# A nanobody against a bacterial DUF1428 domain-containing protein

Target sequence: MATYVDGFLTPVPKKNVEKYREIAAAAGKIWMKHGALEFVECMADDVKKGKWTSFPQAVQQKAGETVFFSYIVYKSRAHRDRVLAKVMADPYMVAHEGDPMPFDGKRMMWGGFAPILKLTAKKSKKATKAKKKK

Starting nanobody, numbered sequentially like the target: DVQLVESGGGLVQAGGSLRLSCAASGFISDADLNYWGRQAPGKGREWVSGIFVEEGRTAYASSVKGRFTISRDNAKNTLYLQMNNLKPEDTALYYCARVEMEGPFTRRTYWGQGTQVTVSS

The predicted pose of the binder on its target:
């Protein structure tokens, strides 16, 4: 069964990372409440500027900023549409409409992506436990 | 400045049908979602159904799926809710909303005043 993914890139001032995490966590709980399978925020760790393009260039990253690569996983496109509609109508989201964001929203990008290939590793229980113990 | 006005509510017997309308006026741009919500006496607000403007895809609360149909007429900037096989528990103030999104964390919502639907047993 194909999943569906919303993805986004956000340039965030390094001084605002904790505030961003708090806002994203609160919003992510609303997505999870309405049935999203995963809500993940990833901060750049080993991300380089490229010769022609890169993640920093895509979001016009400024000095003092980092970039977040973020995604939300759903069961299907139809499931994503139901979850998103409920999130957009959720009283928490409505009550926080207009709150200032700790990043420049004009340089944020986001959209929905349909997987056209999904390969999943089927690791043994022993190998999986060894990775968790590290 | 968007204005939303609902109409079509009223009193109906259980098993009956009603069609609600939500007319939008003023500057209409960049809406991502239109939806219907309802609030029954003594209860919190409940999301009922939504329609994504660009692609016209719809979603329904489980309590109304198969009985209610959301649609819209782009030429008239009007959102509809066809309600069939109405039940007393559908009694509520029904309101429409229009959501304009600027990202997953940033949005603007416009609200209608609501129209009363009362379903007698």
């Amino acid at each position: 069964m194909a999943t569906y993914v919303d993805g986004f890139l956000t340039p965030v001032p390094k001084k605002n990372v904790e505030k961003y995490r708090e806002i994203a966590a609160a919003a992510g709980k609303i997505w999870m409440k309405h049935g999203a399978l995963e809500f993940v925020e990833c901060m750049a760790d080993d991300v380089k500027k490229g010769k022609w393009t890169s993640f920093p260039q895509a979001v016009q990253q400024k000095a003092g900023e980092t970039v977040f690569f973020s995604y939300i996983v759903y069961k299907s496109r139809a499931h994503r549409d139901r979850v998103l509609a409920k999130v957009m109508a959720d009283p928490y989201m409505v009550a926080h409409e207009g709150d200032p964001m700790p990043f420049d929203g004009k340089r944020m990008m986001w959209g929905g992506f349909a997987p056209i290939l999904k390969l999943t590793a089927k690791k043994s229980k022993k190998a999986t436990k060894a990775k968790k113990k590290k | 400045d968007v204005q939303l006005v609902e109409s079509g509510g009223g009193l109906v017997q259980a098993g009956g049908s009603l069609r609600l309308s939500c007319a939008a006026s003023g500057f209409i741009s960049d809406a991502d979602l239109n939806y219907w919500g309802r609030q029954a006496p003594g209860k919190g607000r409940e999301w009922v159904s939504g329609i994504f403007v660009e692609e016209g895809r719809t979603a329904y609360a489980s309590s109304v799926k198969g009985r209610f149909t959301i649609s819209r007429d782009n030429a008239k900037n009007t959102l509809y809710l066809q309600m069939n096989n109405l039940k007393p528990e559908d009694t509520a103030l029904y309101y429409c909303a229009r959501v304009e999104m600027e990202g997953p964390f940033t949005r603007r919502t416009y609200w209608g005043q609501g129209t009363q639907v009362t379903v007698s047993s």

All structures and binding outcomes here were computed, with no affinity measurements behind them.

## CDR2 and CDR1 along the target helix

The first variant had valine in place of Arg57, a CDR2 residue that formed a salt bridge with target Asp81 but lay against the like-charged Arg77. The predicted complex was tighter, and this became the baseline. Val57 made no steady contact, and the binder shifted. Relief of charge repulsion may have outweighed the lost bridge.

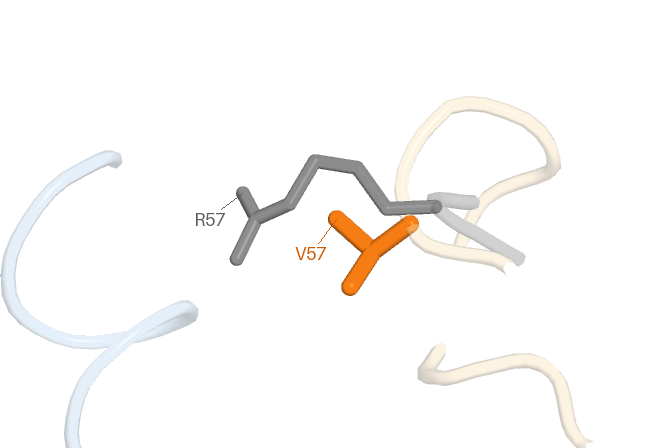
Valine (orange) in place of Arg57 (gray), with the old binder laid onto the new pose and no target residue (otherwise blue) close enough to draw. These views use one predicted model apiece and draw its polar contacts as dashes; the discussion ignores those that don't recur across predictions.

Next came phenylalanine in place of Leu33, which grazed target Met88 from CDR1. Predicted affinity fell, so leucine stayed. The ring packed against target Ala85 and Met88, but the pose moved and binder Met101 lost contacts, suggesting that the bulk was awkward to accommodate.

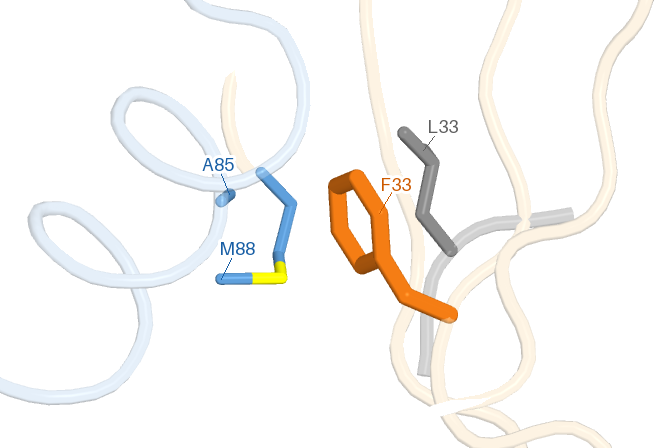
Phenylalanine in place of Leu33, with target Ala85 and Met88.

## CDR3 and the neighboring loops

Arginine in place of Glu102 reversed a CDR3 charge at the edge of target Trp110. It was expected to weaken binding greatly and was dropped. No reliable pose emerged, so contacts could not explain the loss.

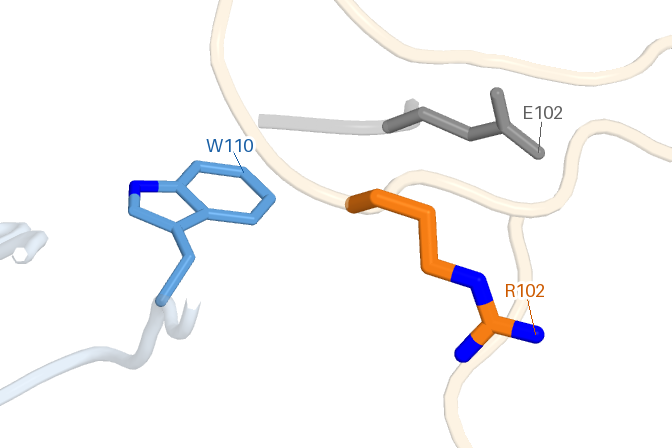
Arginine in place of Glu102, with target Trp110.

Lysine in place of Arg107 altered a residue that hydrogen-bonded to the target's Met88 backbone, touched Met93 and Val94, and paired with Glu97. The variant was predicted to be a poorer binder, and arginine stayed. Lysine kept the salt bridge in a shifted pose but lost the backbone bond, so charge alone was apparently insufficient.

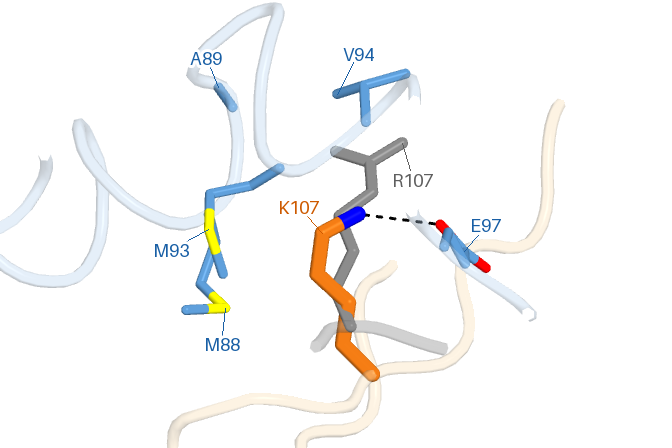
Lysine in place of Arg107, with target Met88, Met93, Val94 and Glu97.

Valine in place of Phe105 shrank a side chain lying among target Tyr20, Ile23, Ala24, Phe103 and Met108. The modelled complex was far weaker, and the change was discarded. The binder could not be placed with confidence; valine was probably too small for this hydrophobic patch.

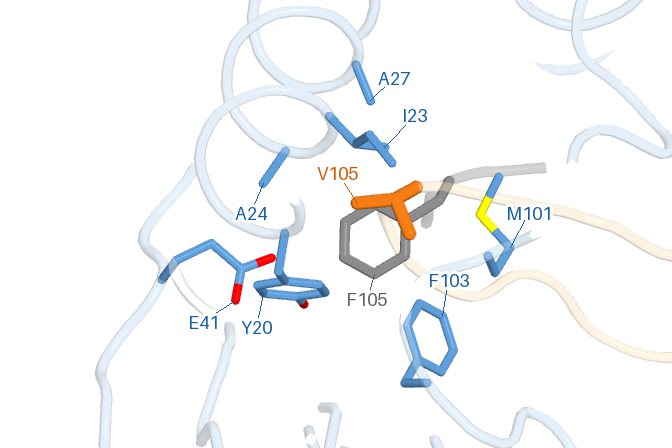
Valine in place of Phe105, with target Tyr20, Ile23, Ala24, Ala27 and Phe103.

One variant combined phenylalanine in place of Asp32, histidine in place of Phe52 and asparagine in place of Thr109. The original residues had, respectively, brushed target Met88, rested on Ala85 and hydrogen-bonded to Glu97. The predicted complex was much looser, and the baseline stood. With no dependable pose and simultaneous changes, none could be singled out.

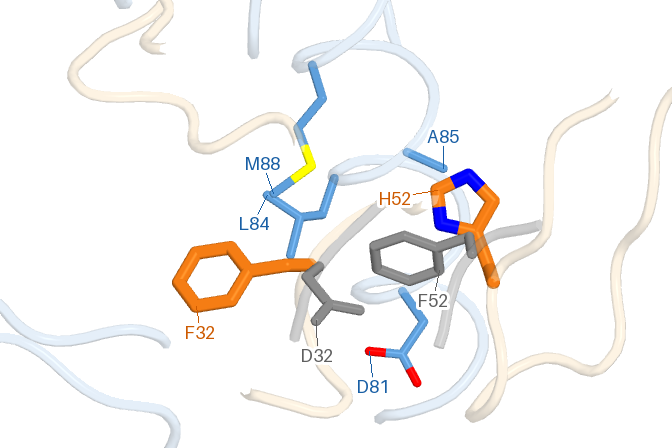
Histidine in place of Phe52 and phenylalanine in place of Asp32, laid onto the earlier pose, with target Asp81, Leu84, Ala85 and Met88.

Asparagine in place of Gly103 added a side chain where CDR3 had only skimmed target Phe8, Met108 and Trp110. Computed affinity rose, and the change was kept. In a shifted pose, Asn103 packed against target Met108 and Trp110 and hydrogen-bonded to the Gly105 backbone. Its small amide plausibly anchored the loop.

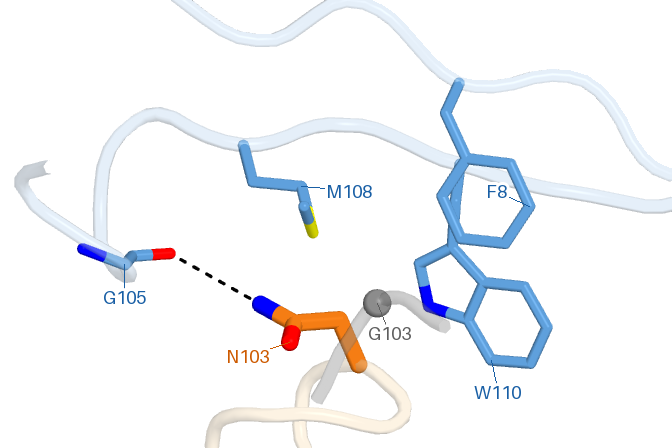
Asparagine in place of Gly103, with target Phe8, Gly105, Met108 and Trp110.

The next variant carried isoleucine in place of Met101 and histidine in place of both Arg108 and Thr109. The methionine had touched target Met88 and Trp110, the arginine had grazed Glu97, and the threonine had hydrogen-bonded to it. The set was expected to weaken binding and was dropped. Isoleucine kept the same partners and both histidines bonded to target Glu97, although binder Arg107 traded its backbone bond from target Met88 to Met93. The contacts offered no clear cause.

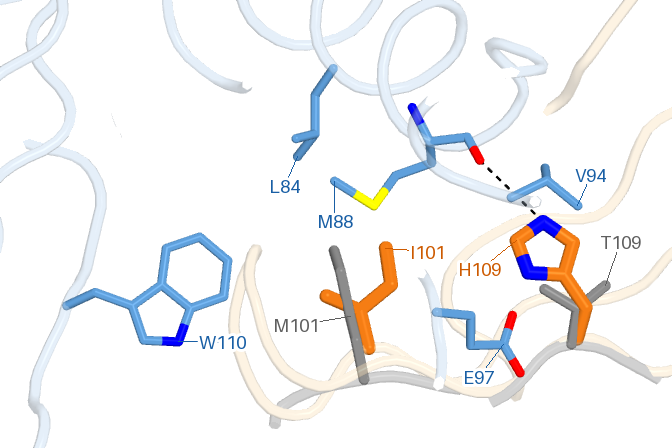
Histidine in place of Thr109 and isoleucine in place of Met101, with target Met88, Val94, Glu97 and Trp110.

## CDR2 around target Asp81

Tyrosine in place of Val57 enlarged a residue that by now rested on target Asp81. The prediction was an impaired binder, so valine remained. Tyrosine reached target Arg77 and Ala78 as well, so lost contact was no explanation. Together with the arginine result, this suggested a preference for a compact side chain.

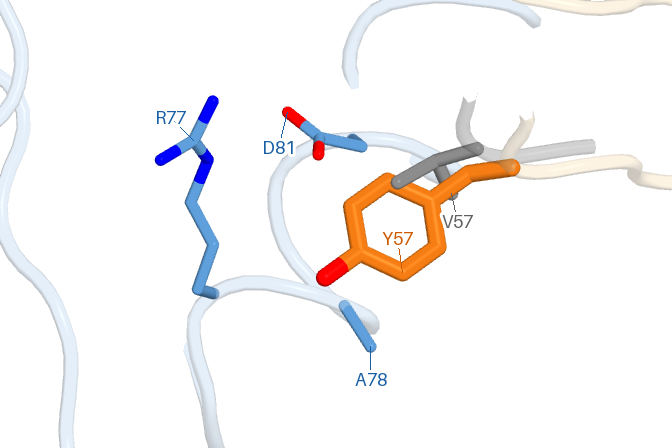
Tyrosine in place of Val57, with target Arg77, Ala78 and Asp81.

Tryptophan in place of Phe52 extended a ring lying on target Asp81, Leu84 and Ala85. With it, the modelled complex was tighter, giving a new baseline. Trp52 kept that packing and added a hydrogen bond to the Asp81 backbone, presumably through its indole NH, which may have helped in this setting.

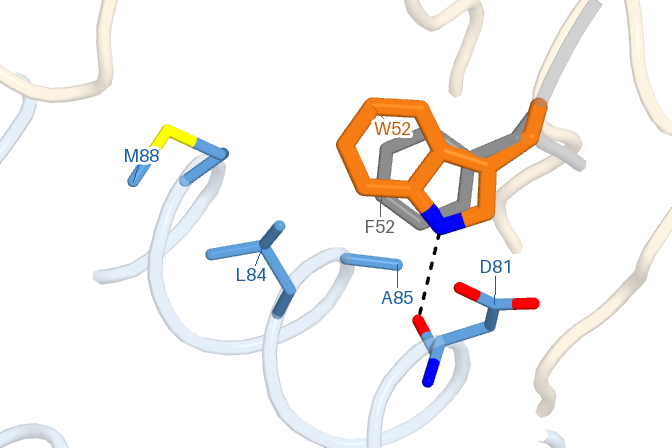
Tryptophan in place of Phe52, with target Asp81, Leu84, Ala85 and Met88.

Tyrosine in place of Trp52 then offered the same target residues a different polar ring. The complex was predicted to be much looser, and tryptophan stayed. Tyrosine lost both the backbone bond and the Ala85 contact. Since phenylalanine had also lacked that bond, a poorly accommodated hydroxyl may have contributed.

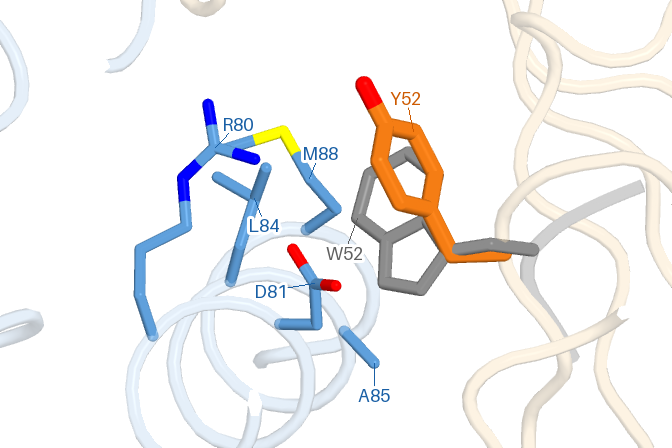
Tyrosine in place of Trp52, with target Arg80, Asp81, Leu84 and Ala85.

## The helical face from Arg77 to Glu97

Arginine in place of both Trp52 and Glu102 came together with tyrosine in place of Arg107. The old residues had hydrogen-bonded to target Asp81, Trp110 and Met88, respectively, and Arg107 had also paired with Glu97. Predicted affinity dropped sharply, and nothing was kept. Arg52 sat near target Arg80, Arg102 made only glancing contacts, including with target Lys106, and Tyr107 bonded to the target's Met93 backbone. Charge repulsion was a plausible cause, though not isolated.

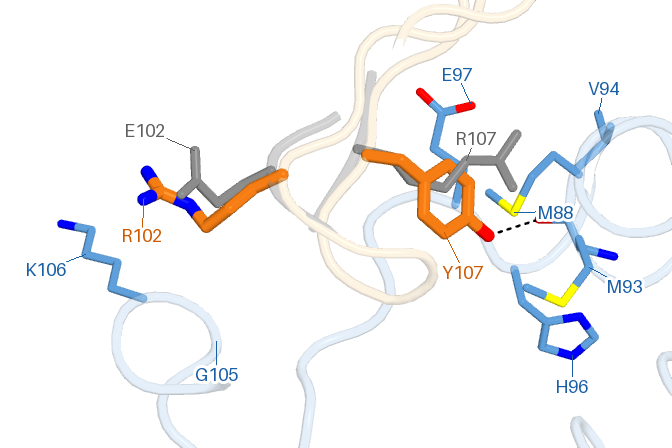
Tyrosine in place of Arg107 and arginine in place of Glu102, with target Met88, Met93, Glu97, Gly105 and Lys106.

Lysine in place of Arg108 preserved the charge of a residue that scarcely reached target Glu97. It was expected to leave binding essentially unchanged and was not adopted. Lysine was just as peripheral, which probably explained the indifference.

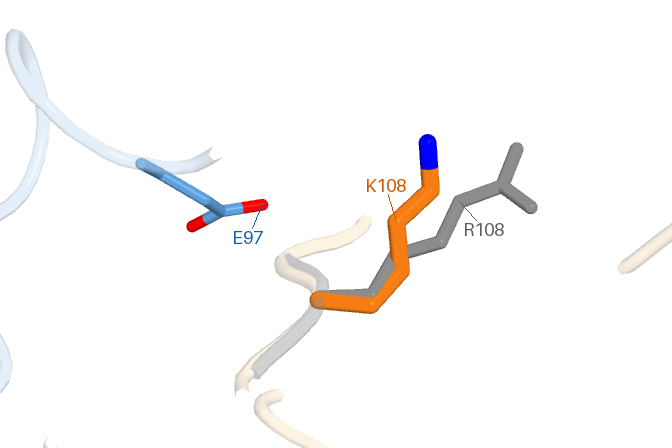
Lysine in place of Arg108, with target Glu97.

Alanine in place of Thr58 trimmed a CDR2 residue in marginal contact with target Arg82. The prediction was an equivalent binder, and threonine stayed. Alanine made the same faint contact, suggesting that the hydroxyl contributed little.

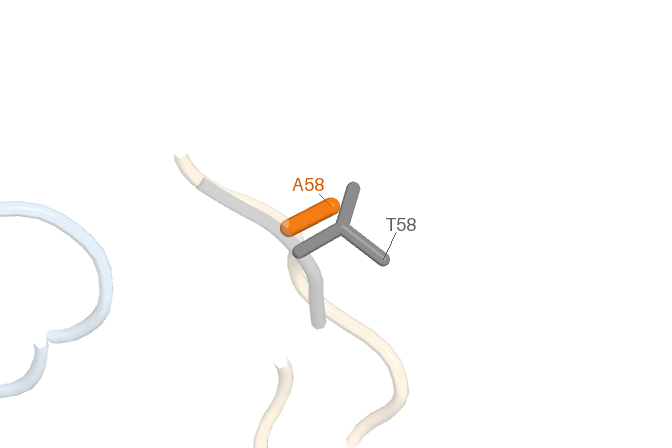
Alanine in place of Thr58, with no target residue close enough to draw.

Another variant joined isoleucine in place of Leu33, serine in place of Glu55 and tyrosine in place of Arg107. The leucine had packed against target Ala85 and Met88, the glutamate had paired with Arg77, and the arginine had held Met88 and Glu97. The modelled complex was tighter, and all three changes were carried forward.

Ile33 kept the same partners, and Ser55 hydrogen-bonded to target Asp81. Tyr107 lay against target Met88, Met93 and Glu97 and bonded to the Met93 backbone. Aromatic rings often sit well against methionine, and such packing, with the new hydrogen bonds, may have repaid the lost salt bridges. No single change could take the credit.

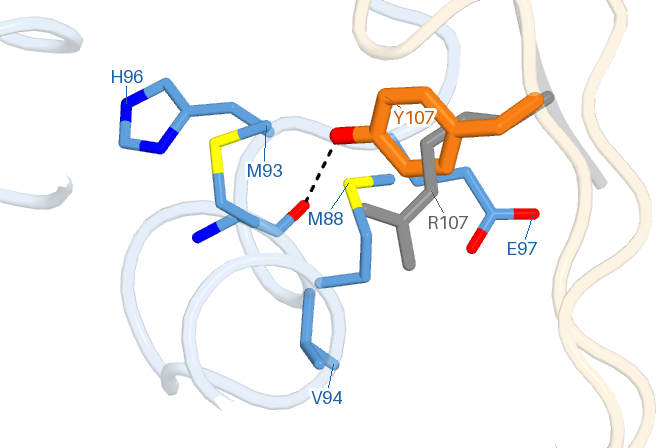
Tyrosine in place of Arg107, with target Met88, Met93, Val94, His96 and Glu97.

Phenylalanine in place of Trp52 restored the original ring where tryptophan now touched target Leu84 and bonded to the Asp81 backbone. The predicted complex was about as tight as the baseline, which kept tryptophan. Phenylalanine retained the packing without the bond, while binder Ile33 and Val57 gained contacts. Either these compensated, or the bond mattered less in this background.

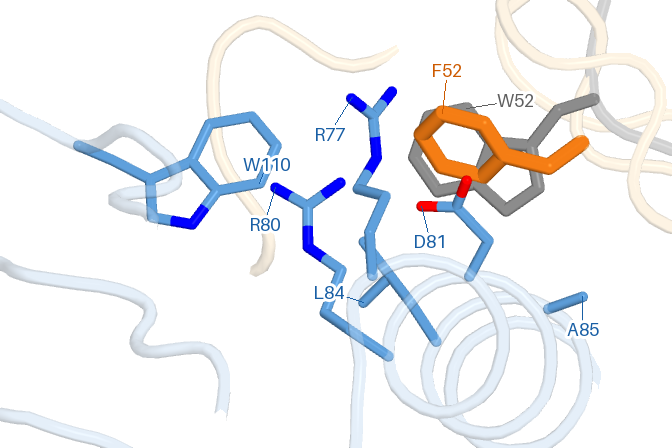
Phenylalanine in place of Trp52, with target Asp81, Leu84 and Ala85.

Glycine in place of Ala59, alanine in place of Pro104 and asparagine in place of Tyr107 were tried together. Ala59 had touched target Arg82; Pro104 had nestled among target Phe8, Trp31 and Trp110; and Tyr107 had covered target Met88, Met93 and Glu97. Computed affinity fell steeply, and the set was rejected. Gly59 made no lasting contact, Ala104 kept only target Phe8, and Asn107 hardly reached the surface. Lost packing was the likely cause, though each change's share was unknown.

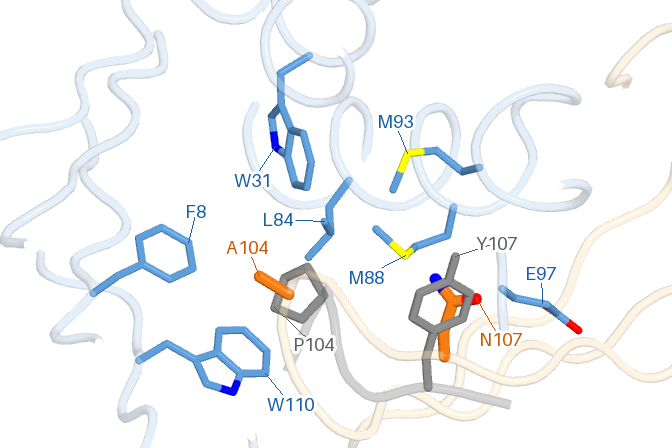
Alanine in place of Pro104 and asparagine in place of Tyr107, with target Phe8, Trp31, Met88, Met93, Glu97 and Trp110.

## The whole interface

The best design carried Ile33, Trp52, Ser55, Val57, Asn103 and Tyr107. Its interface was modelled confidently, and it was predicted to bind far better than the starting nanobody.

Final sequence: DVQLVESGGGLVQAGGSLRLSCAASGFISDADINYWGRQAPGKGREWVSGIWVESGVTAYASSVKGRFTISRDNAKNTLYLQMNNLKPEDTALYYCARVEMENPFTYRTYWGQGTQVTVSS

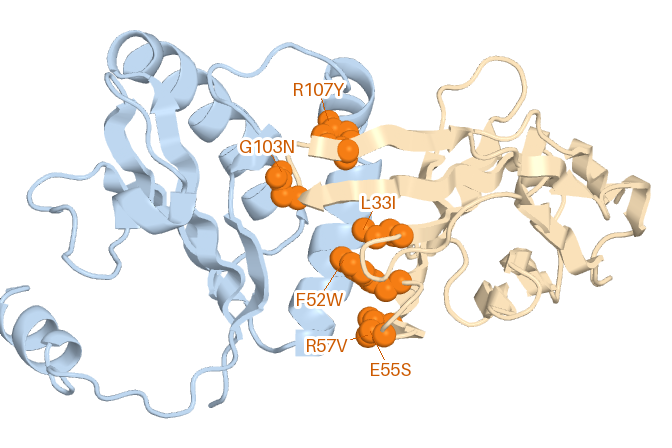
The final complex, with the target pale blue, the binder pale orange and side chains that differ from the start as orange spheres.

The predictions favored a hydrophobic CDR3 tip, with Pro104 and Phe105 against the target patch formed by Phe8, Trp31, Met108 and Trp110, and a small amide at binder position 103 to reach the target backbone. At binder position 107 they favored a side chain that could both pack and bond to the backbone around target Met88 and Met93, as arginine and tyrosine did. Nearby, Thr109 held target Glu97.

Along the target helix from Asp81 to Met88, they favored leucine or isoleucine at binder position 33, tryptophan or phenylalanine at 52 and compact valine at 57, with serine accommodated at 55. They argued against aromatic bulk at 33 or 57, tyrosine at 52, lysine at 107, arginine at 102, positive charge near target Arg77 and Arg80, and shrinking the hydrophobic residues of the CDR3 tip.